# Replacements in a minibinder against the beta-2-syntrophin PH domain

The binder covered a surface of the mouse beta-2-syntrophin PH domain that ran from the face of a beta sheet to a neighboring loop and helix. Tryptophans and aliphatic side chains lined much of it, with an arginine and a glutamate at one end. All structures and binding effects described here were computed, not measured.

Target sequence: EVKHIAWLAEQAKLDGGRQQWRPVLMAVTEKDLLLYDCMPWTRDAWASPCHSYPLVATRLVHSGSGCRSPSLGSDLTFATRTGSRQGIEMHLFRVETHRDLSTWTRILVQGCH

Starting binder, 63 residues: SEEEDAFELMRAQNKIIEKIPIEALEKGDPSLGIKIIKEVAKETKNPFVKKYFEKQLKELEAQ

This is the structural model for those sequences.
Amino acid sequence: EVKHIAWLAEQAKLDGGRQQWRPVLMAVTEKDLLLYDCMPWTRDAWASPCHSYPLVATRLVHSGSGCRSPSLGSDLTFATRTGSRQGIEMHLFRVETHRDLSTWTRILVQGCH
Amino acid sequence: SEEEDAFELMRAQNKIIEKIPIEALEKGDPSLGIKIIKEVAKETKNPFVKKYFEKQLKELEAQ
């Protein structure tokens, strides 16, 4: 059921416009993009993600894997957009390596259609 | 720095993920979690990451 799971960083916005990267566990299933703040070591913890974004309503809107400008530094981020009745949510994520970025990009492109 | 500590924590947490089959993680096994966190915490030199894992162990062992 889980297609890919790994820890990465999610952008958190602080007062004054400062950015902070906080660790999250991201899991992609057939239907959902799931985020957890802690490792879910019990079945109940697995059932209670901090966020659940349906893949059918989610799109990958940025990935640094297509970046061809190494002189600007590495872009190890990707961003998602999820639509709902409450509006649109945008989320920015960061990984450590280009290999990790490519893996998430492929998984999300395939999962979000 | 704060960013470096966050990324070292992410790296250590991914070592935990690498040590378990996904199927075992999905079923839930707090005893396996305690065992693996102890292993990774012993190998971790960063004090911030060690302190984080010590806190997680206390929470798991209290359940």

The binder's first helix lay across the sheet. Its E3 and R11 formed salt bridges with target R94 and E96, its F7 and M10 rested on the strands, and its Q13 and N14 met target W7. The second helix reached target W46, while side chains from several parts of the binder gathered around M39 and W41 in the target's loop. Each design was compared with the parent sequence, meaning the best one up to that point.

## E to M at position 3 and L to M at position 25

According to the prediction, these replacements made the binder worse at holding the target. In the first helix, M3 still lay against target W21 but could not keep the salt bridge to R94. In the second, M25 retained the leucine's contacts with target M39, W41 and W46 but lost its backbone hydrogen bond to W46. The backbone bond between binder D29 and target W41 also disappeared. Lost polar interactions may explain the decline, though neither replacement could be blamed alone.

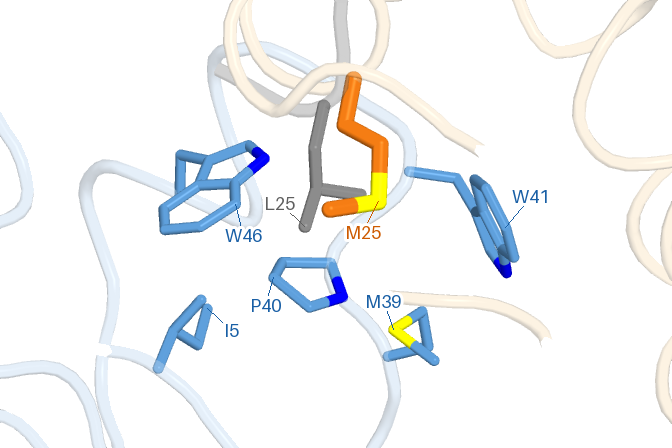
L to M at binder position 25, with the old side chain in gray, the new one in orange, and target residues including M39, W41 and W46 in blue. Each close-up shows one of several predicted models, with close polar atoms joined by dashes; the text goes by what most predictions agree on, which may be fewer bonds.

## Q to Y at position 56

With this replacement in the fourth helix, predicted binding went down. Q56 had only grazed target C38, whereas the tyrosine lay against M39 and W41 and hydrogen-bonded to W41 and the M39 backbone. Binder I16, meanwhile, lost contact with target M39. The large ring may have crowded a loop that was already covered, but the contacts did not clearly explain the result.

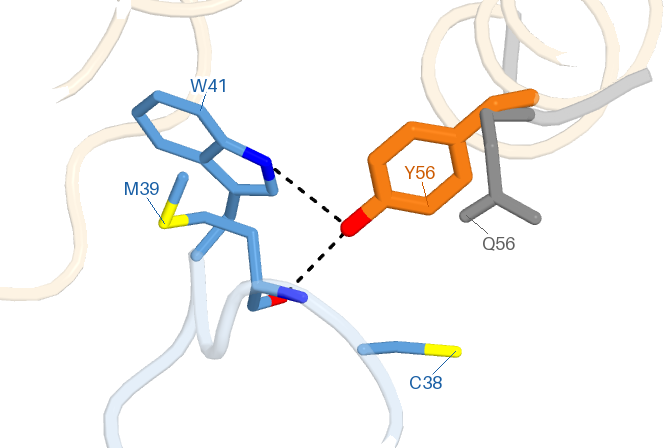
Q to Y at binder position 56, with target C38, M39 and W41.

## Q to Y at position 13 and N to Y at position 14

This pair in the first helix was computed to be unfavorable. Y13 kept the contact with target W7 and added M39. N14 had rested on target W7 and hydrogen-bonded to its backbone, while Y14 met target A6 instead. The second helix gained contacts near the target's N terminus, but binder E3 lost its salt bridge. A small amide suits an exposed strand backbone, so losing N14 was a plausible cost, although its effect was not isolated.

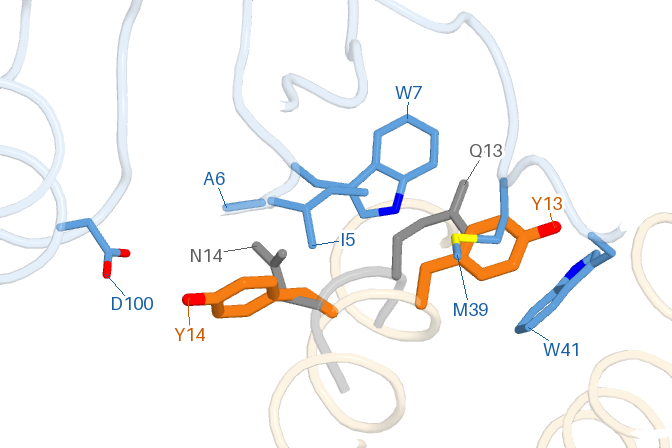
Q to Y at binder position 13 and N to Y at position 14, with target residues including A6, W7 and M39.

## E to Q at position 26

The prediction was that this replacement made the binder better at holding the target. E26, in the second helix, had touched target V2 and W46, and Q26 kept only W46. No new contact explained the gain. One possibility was that a neutral amide sat more comfortably beside the tryptophan than a carboxylate did, while remaining well suited to water. This design became the parent sequence.

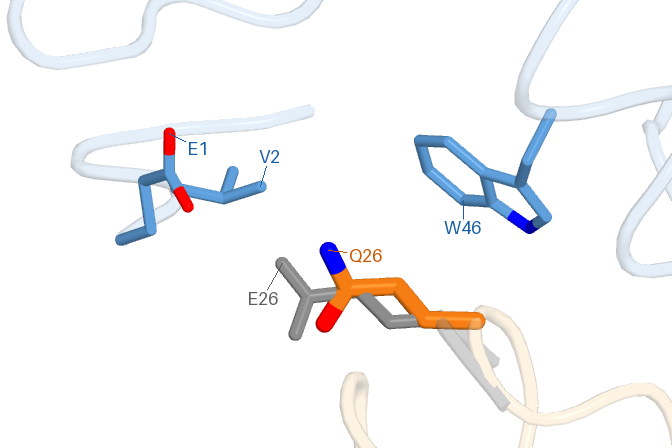
E to Q at binder position 26, with target E1, V2 and W46.

## R to L at position 11 and L to Q at position 25

When both replacements were made, predicted binding fell sharply. L11 gave up the arginine's salt bridge and scarcely reached target E96. Nearby, binder E3 lost target W21 and R94, and binder A6 lost target P23. Q25 stayed against target W41 and W46 and added a hydrogen bond to the P40 backbone, but left M39. The large loss may have combined a loosened first helix with the cost of putting an amide among hydrophobic side chains.

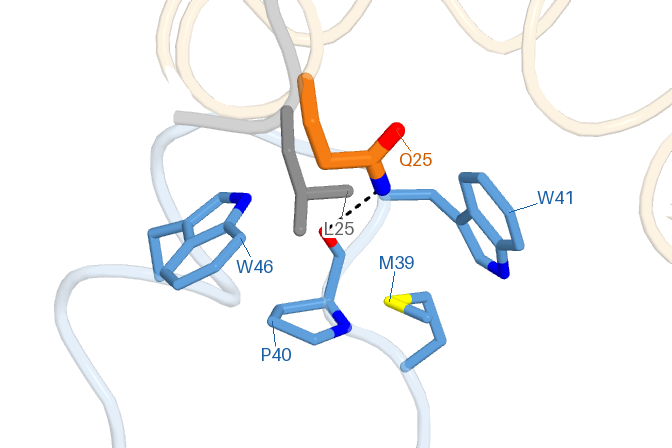
L to Q at binder position 25, with target M39, P40, W41 and W46.

## Q to Y at position 13 and P to T at position 30

The modelled effect of this pair was unfavorable. Y13 again reached target M39 as well as W7. In the third helix, T30 settled against target W41, which the proline had only brushed. However, binder F7 lost target W21, and binder I16 lost W41. Both designs containing Y13 had fared worse, which cast suspicion on a bulky ring there, but each carried another replacement too.

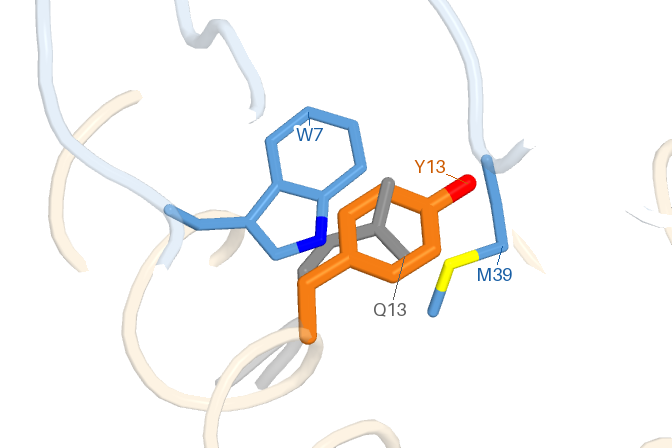
Q to Y at binder position 13, with target W7 and M39.

## P to K at position 30

According to the prediction, this replacement left the binder no better or worse at holding the target. Lysine, like proline, made only glancing contact with target W41. The position seemed peripheral enough to accept a long, charged side chain, and the parent sequence kept P30.

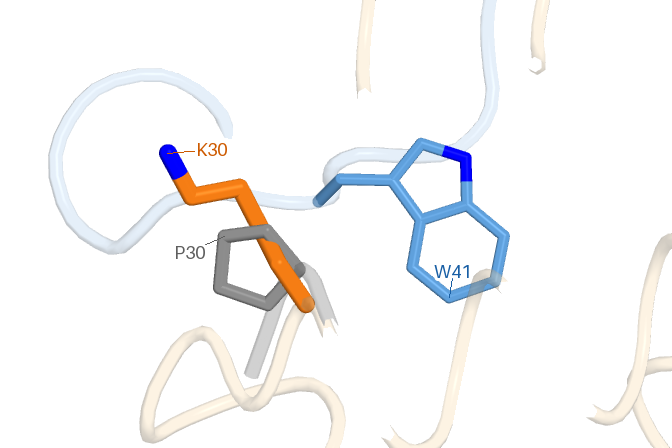
P to K at binder position 30, with target W41.

## Q to M at position 26

With methionine here, computed binding stayed about level. M26 kept target W46 and regained V2. Elsewhere, binder F7 picked up target E96, while binder L25 lost target M39. The similar showing of two neutral residues fitted the idea that removing the original charge had mattered more than touching V2. Q26 was retained.

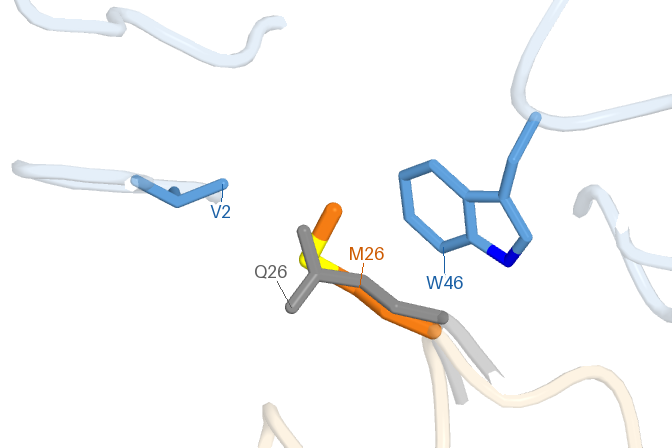
Q to M at binder position 26, with target V2 and W46.

## F to D at position 7 and G to Q at position 28

Together these replacements were predicted to be unfavorable. The F7 ring had covered target A9, W21 and R94, whereas D7 offered only a salt bridge to R94. Binder E3 also lost W21. In the loop after the second helix, Q28 lay against target W41, T42 and R43, which glycine had hardly reached. Uncovering the sheet could have been costly, as could taking a flexible glycine out of the loop, and this design did not separate the two.

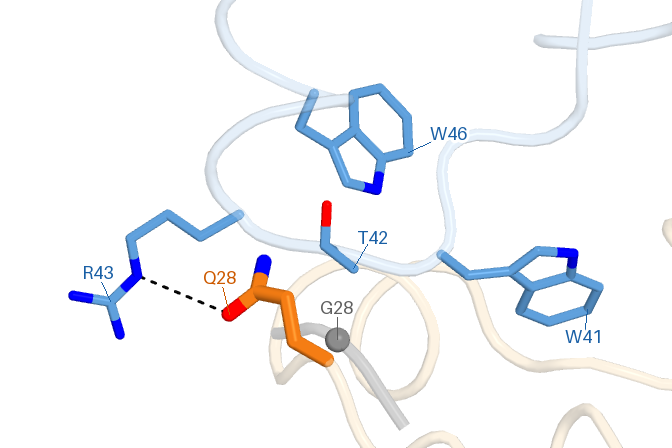
G to Q at binder position 28, with target W41, T42, R43 and W46.

## I to L at position 17 and Q to E at position 56

In the prediction, this pair improved the binder's hold on the target. In the first helix, I17 had contacted target I5, L25 and M39. The differently branched leucine kept M39 and shifted to target A6 and W7. Q56 had no lasting contact in the parent sequence, but E56 hydrogen-bonded to target W41, whose indole NH is a natural partner for a carboxylate.

Binder L32 and I36 also closed against target W41, and binder P30 met T42. A snugger enclosure of the target's loop was a reasonable explanation, with the credit belonging to the pair. Both replacements joined Q26 in the parent sequence.

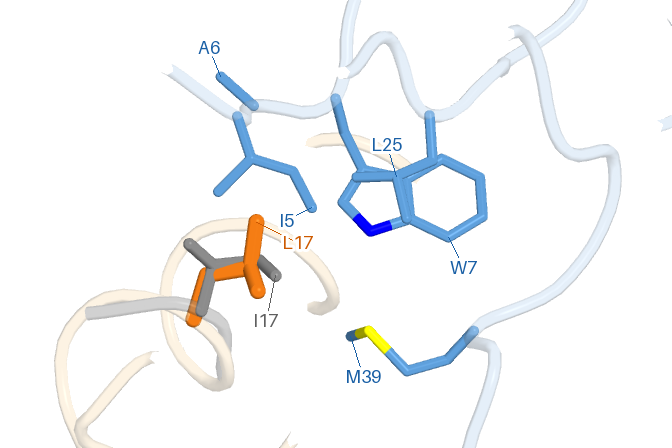
I to L at binder position 17, with target I5, A6, W7, L25 and M39.

## F to R at position 7 and I to L at position 20

After these replacements, predicted binding stayed roughly where it was. R7 exchanged the ring's contacts on the sheet for a salt bridge to target E96, while bringing its positive charge close to target R94. In the loop after the first helix, L20 touched target W41 as isoleucine had. Binder L25 gained target P40 but lost its backbone bond to W46. Gains and losses may have balanced, and neither replacement was kept.

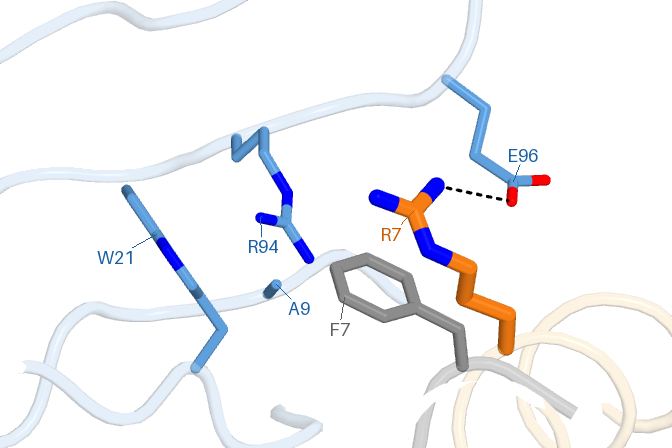
F to R at binder position 7, with target A9, W21, R94 and E96.

## F to R at position 7 and I to L at position 22

This combination had no clear computed effect on binding. R7 again paired with target E96 while lying near R94. In the second helix, L22 met target V2 in place of I5 and W46. Binder Q26 and G28 gained hydrogen bonds to the target backbone, while binder A6, M10 and L25 each lost some nonpolar contact. Arginine again appeared to be tolerated, and the parent sequence was unchanged.

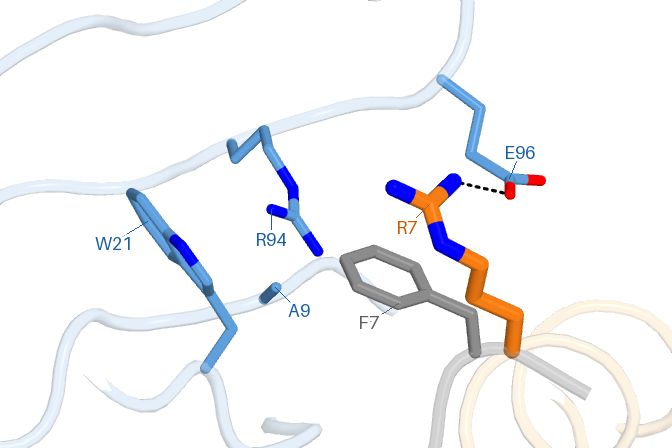
F to R at binder position 7, shown beside target A9, W21, R94 and E96.

## E to K at position 61

By the prediction, this charge reversal made the binder neither better nor worse at holding the target. Neither side chain at this fourth-helix position made a persistent contact with the target, which probably explained the indifference. E61 stayed.

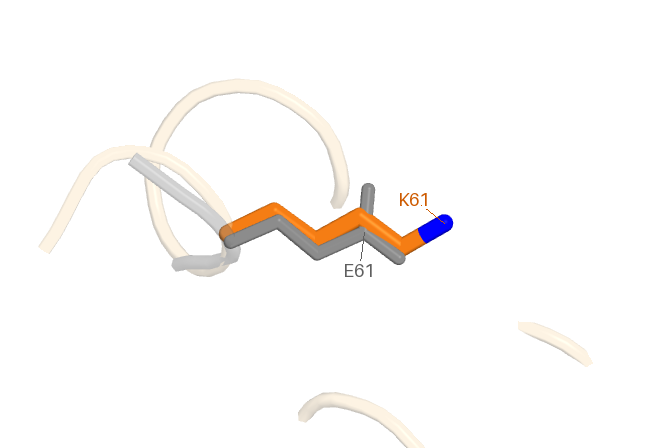
E to K at binder position 61, with no target residue near enough to draw.

## I to L at position 22

With this replacement alone, modelled binding held about steady. Leucine kept target I5 and traded W46 for V2, suggesting that either aliphatic shape suited this patch. It also made it less likely that L22 had masked a substantial penalty from R7 in their joint design. The parent sequence kept I22.

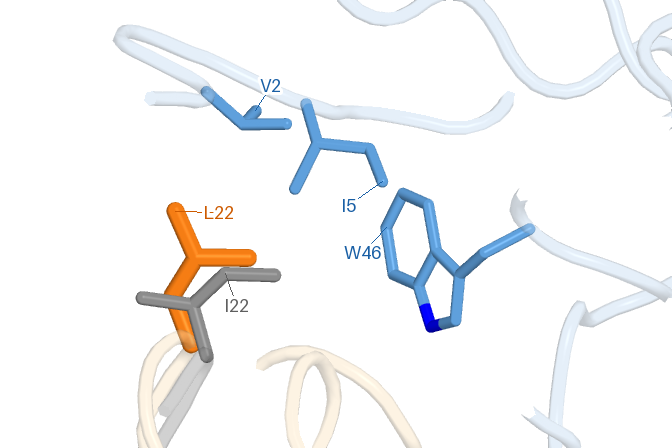
I to L at binder position 22, with target V2, I5 and W46.

## F to R at position 7 and E to T at position 56

The predicted effect of these replacements was unfavorable. R7 left the phenylalanine's contacts and sat near target R94, this time without a compensating salt bridge to E96. T56 touched target W41 but lacked the glutamate's hydrogen bond, and binder A6, M10 and I16 lost contacts along the first helix. The earlier tolerance of R7 pointed toward the loss of E56, although unrelieved charge repulsion could also have contributed.

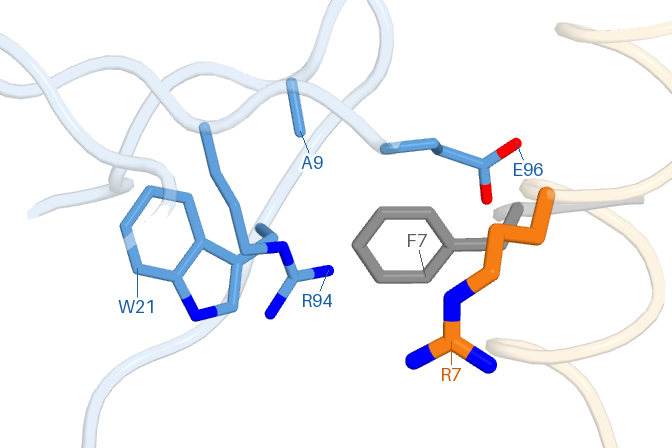
F to R at binder position 7, with target A9, W21, R94 and E96 around it.

## L to E at position 25 and I to V at position 37

According to the prediction, this pair weakened the binder's hold on the target. Binder L25 had nestled among target M39, W41 and W46, with a backbone bond to W46, whereas E25 made no stable contact. In the third helix, V37 still touched target W41, but binder L32 and I36 no longer did. A carboxylate in a hydrophobic site seemed the likelier cause, though the smaller valine may also have loosened the enclosure. Neither replacement was kept.

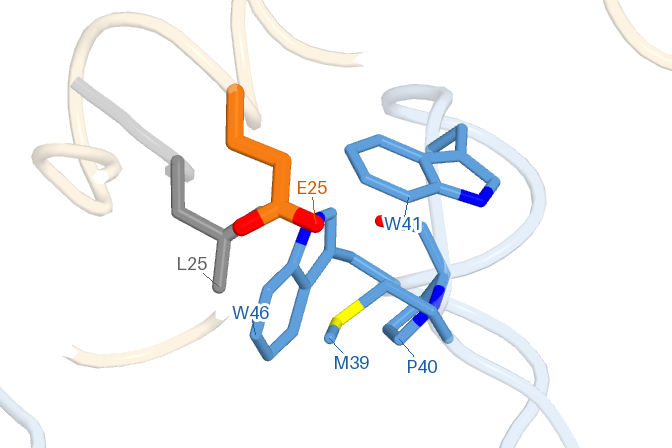
L to E at binder position 25, with target M39, P40, W41 and W46.

## The resulting sequence

The best design overall carried I to L at position 17, E to Q at position 26 and Q to E at position 56. It was predicted to bind better than the starting binder, and its interface was modelled with confidence.

Final sequence: SEEEDAFELMRAQNKILEKIPIEALQKGDPSLGIKIIKEVAKETKNPFVKKYFEKELKELEAQ

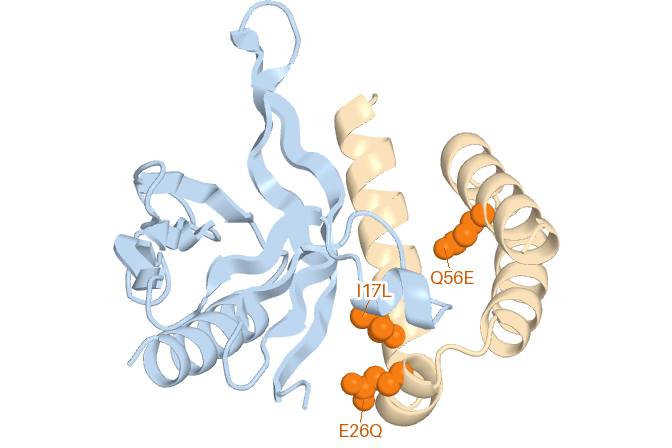
The whole final complex, with the target in pale blue, the binder in pale orange and the side chains that differ from the start as orange spheres.

## What this target wants from a binder

The predictions favored a hydrophobic enclosure around target W41, built from binder I16, I20, L25, L32, I36, I37 and L60, with a hydrogen bond from E56. That glutamate was favored together with L17, which spanned the target's sheet and loop. Binder L25 also reached target M39 and W46, and every design that replaced it fared worse, although each included a second replacement. Beside target W46, position 26 did better with a neutral side chain than with glutamate.

On the sheet, the favored design kept binder M10 for nonpolar contact, the amides Q13 and N14 at target W7, and E3 and R11 opposite target R94 and E96. Position 7 accepted phenylalanine, or arginine when it paired with target E96. Leucine was tolerated at binder positions 20 and 22, as was lysine at 30 and 61.

The predictions argued against tyrosine at binder position 56. Less directly, from paired replacements, they argued against tyrosines at 13 and 14, aspartate at 7, threonine at 56, polar side chains at 25, and removal of the first helix's salt bridges. Added contacts did not reliably improve predicted binding when existing ones were lost along the way.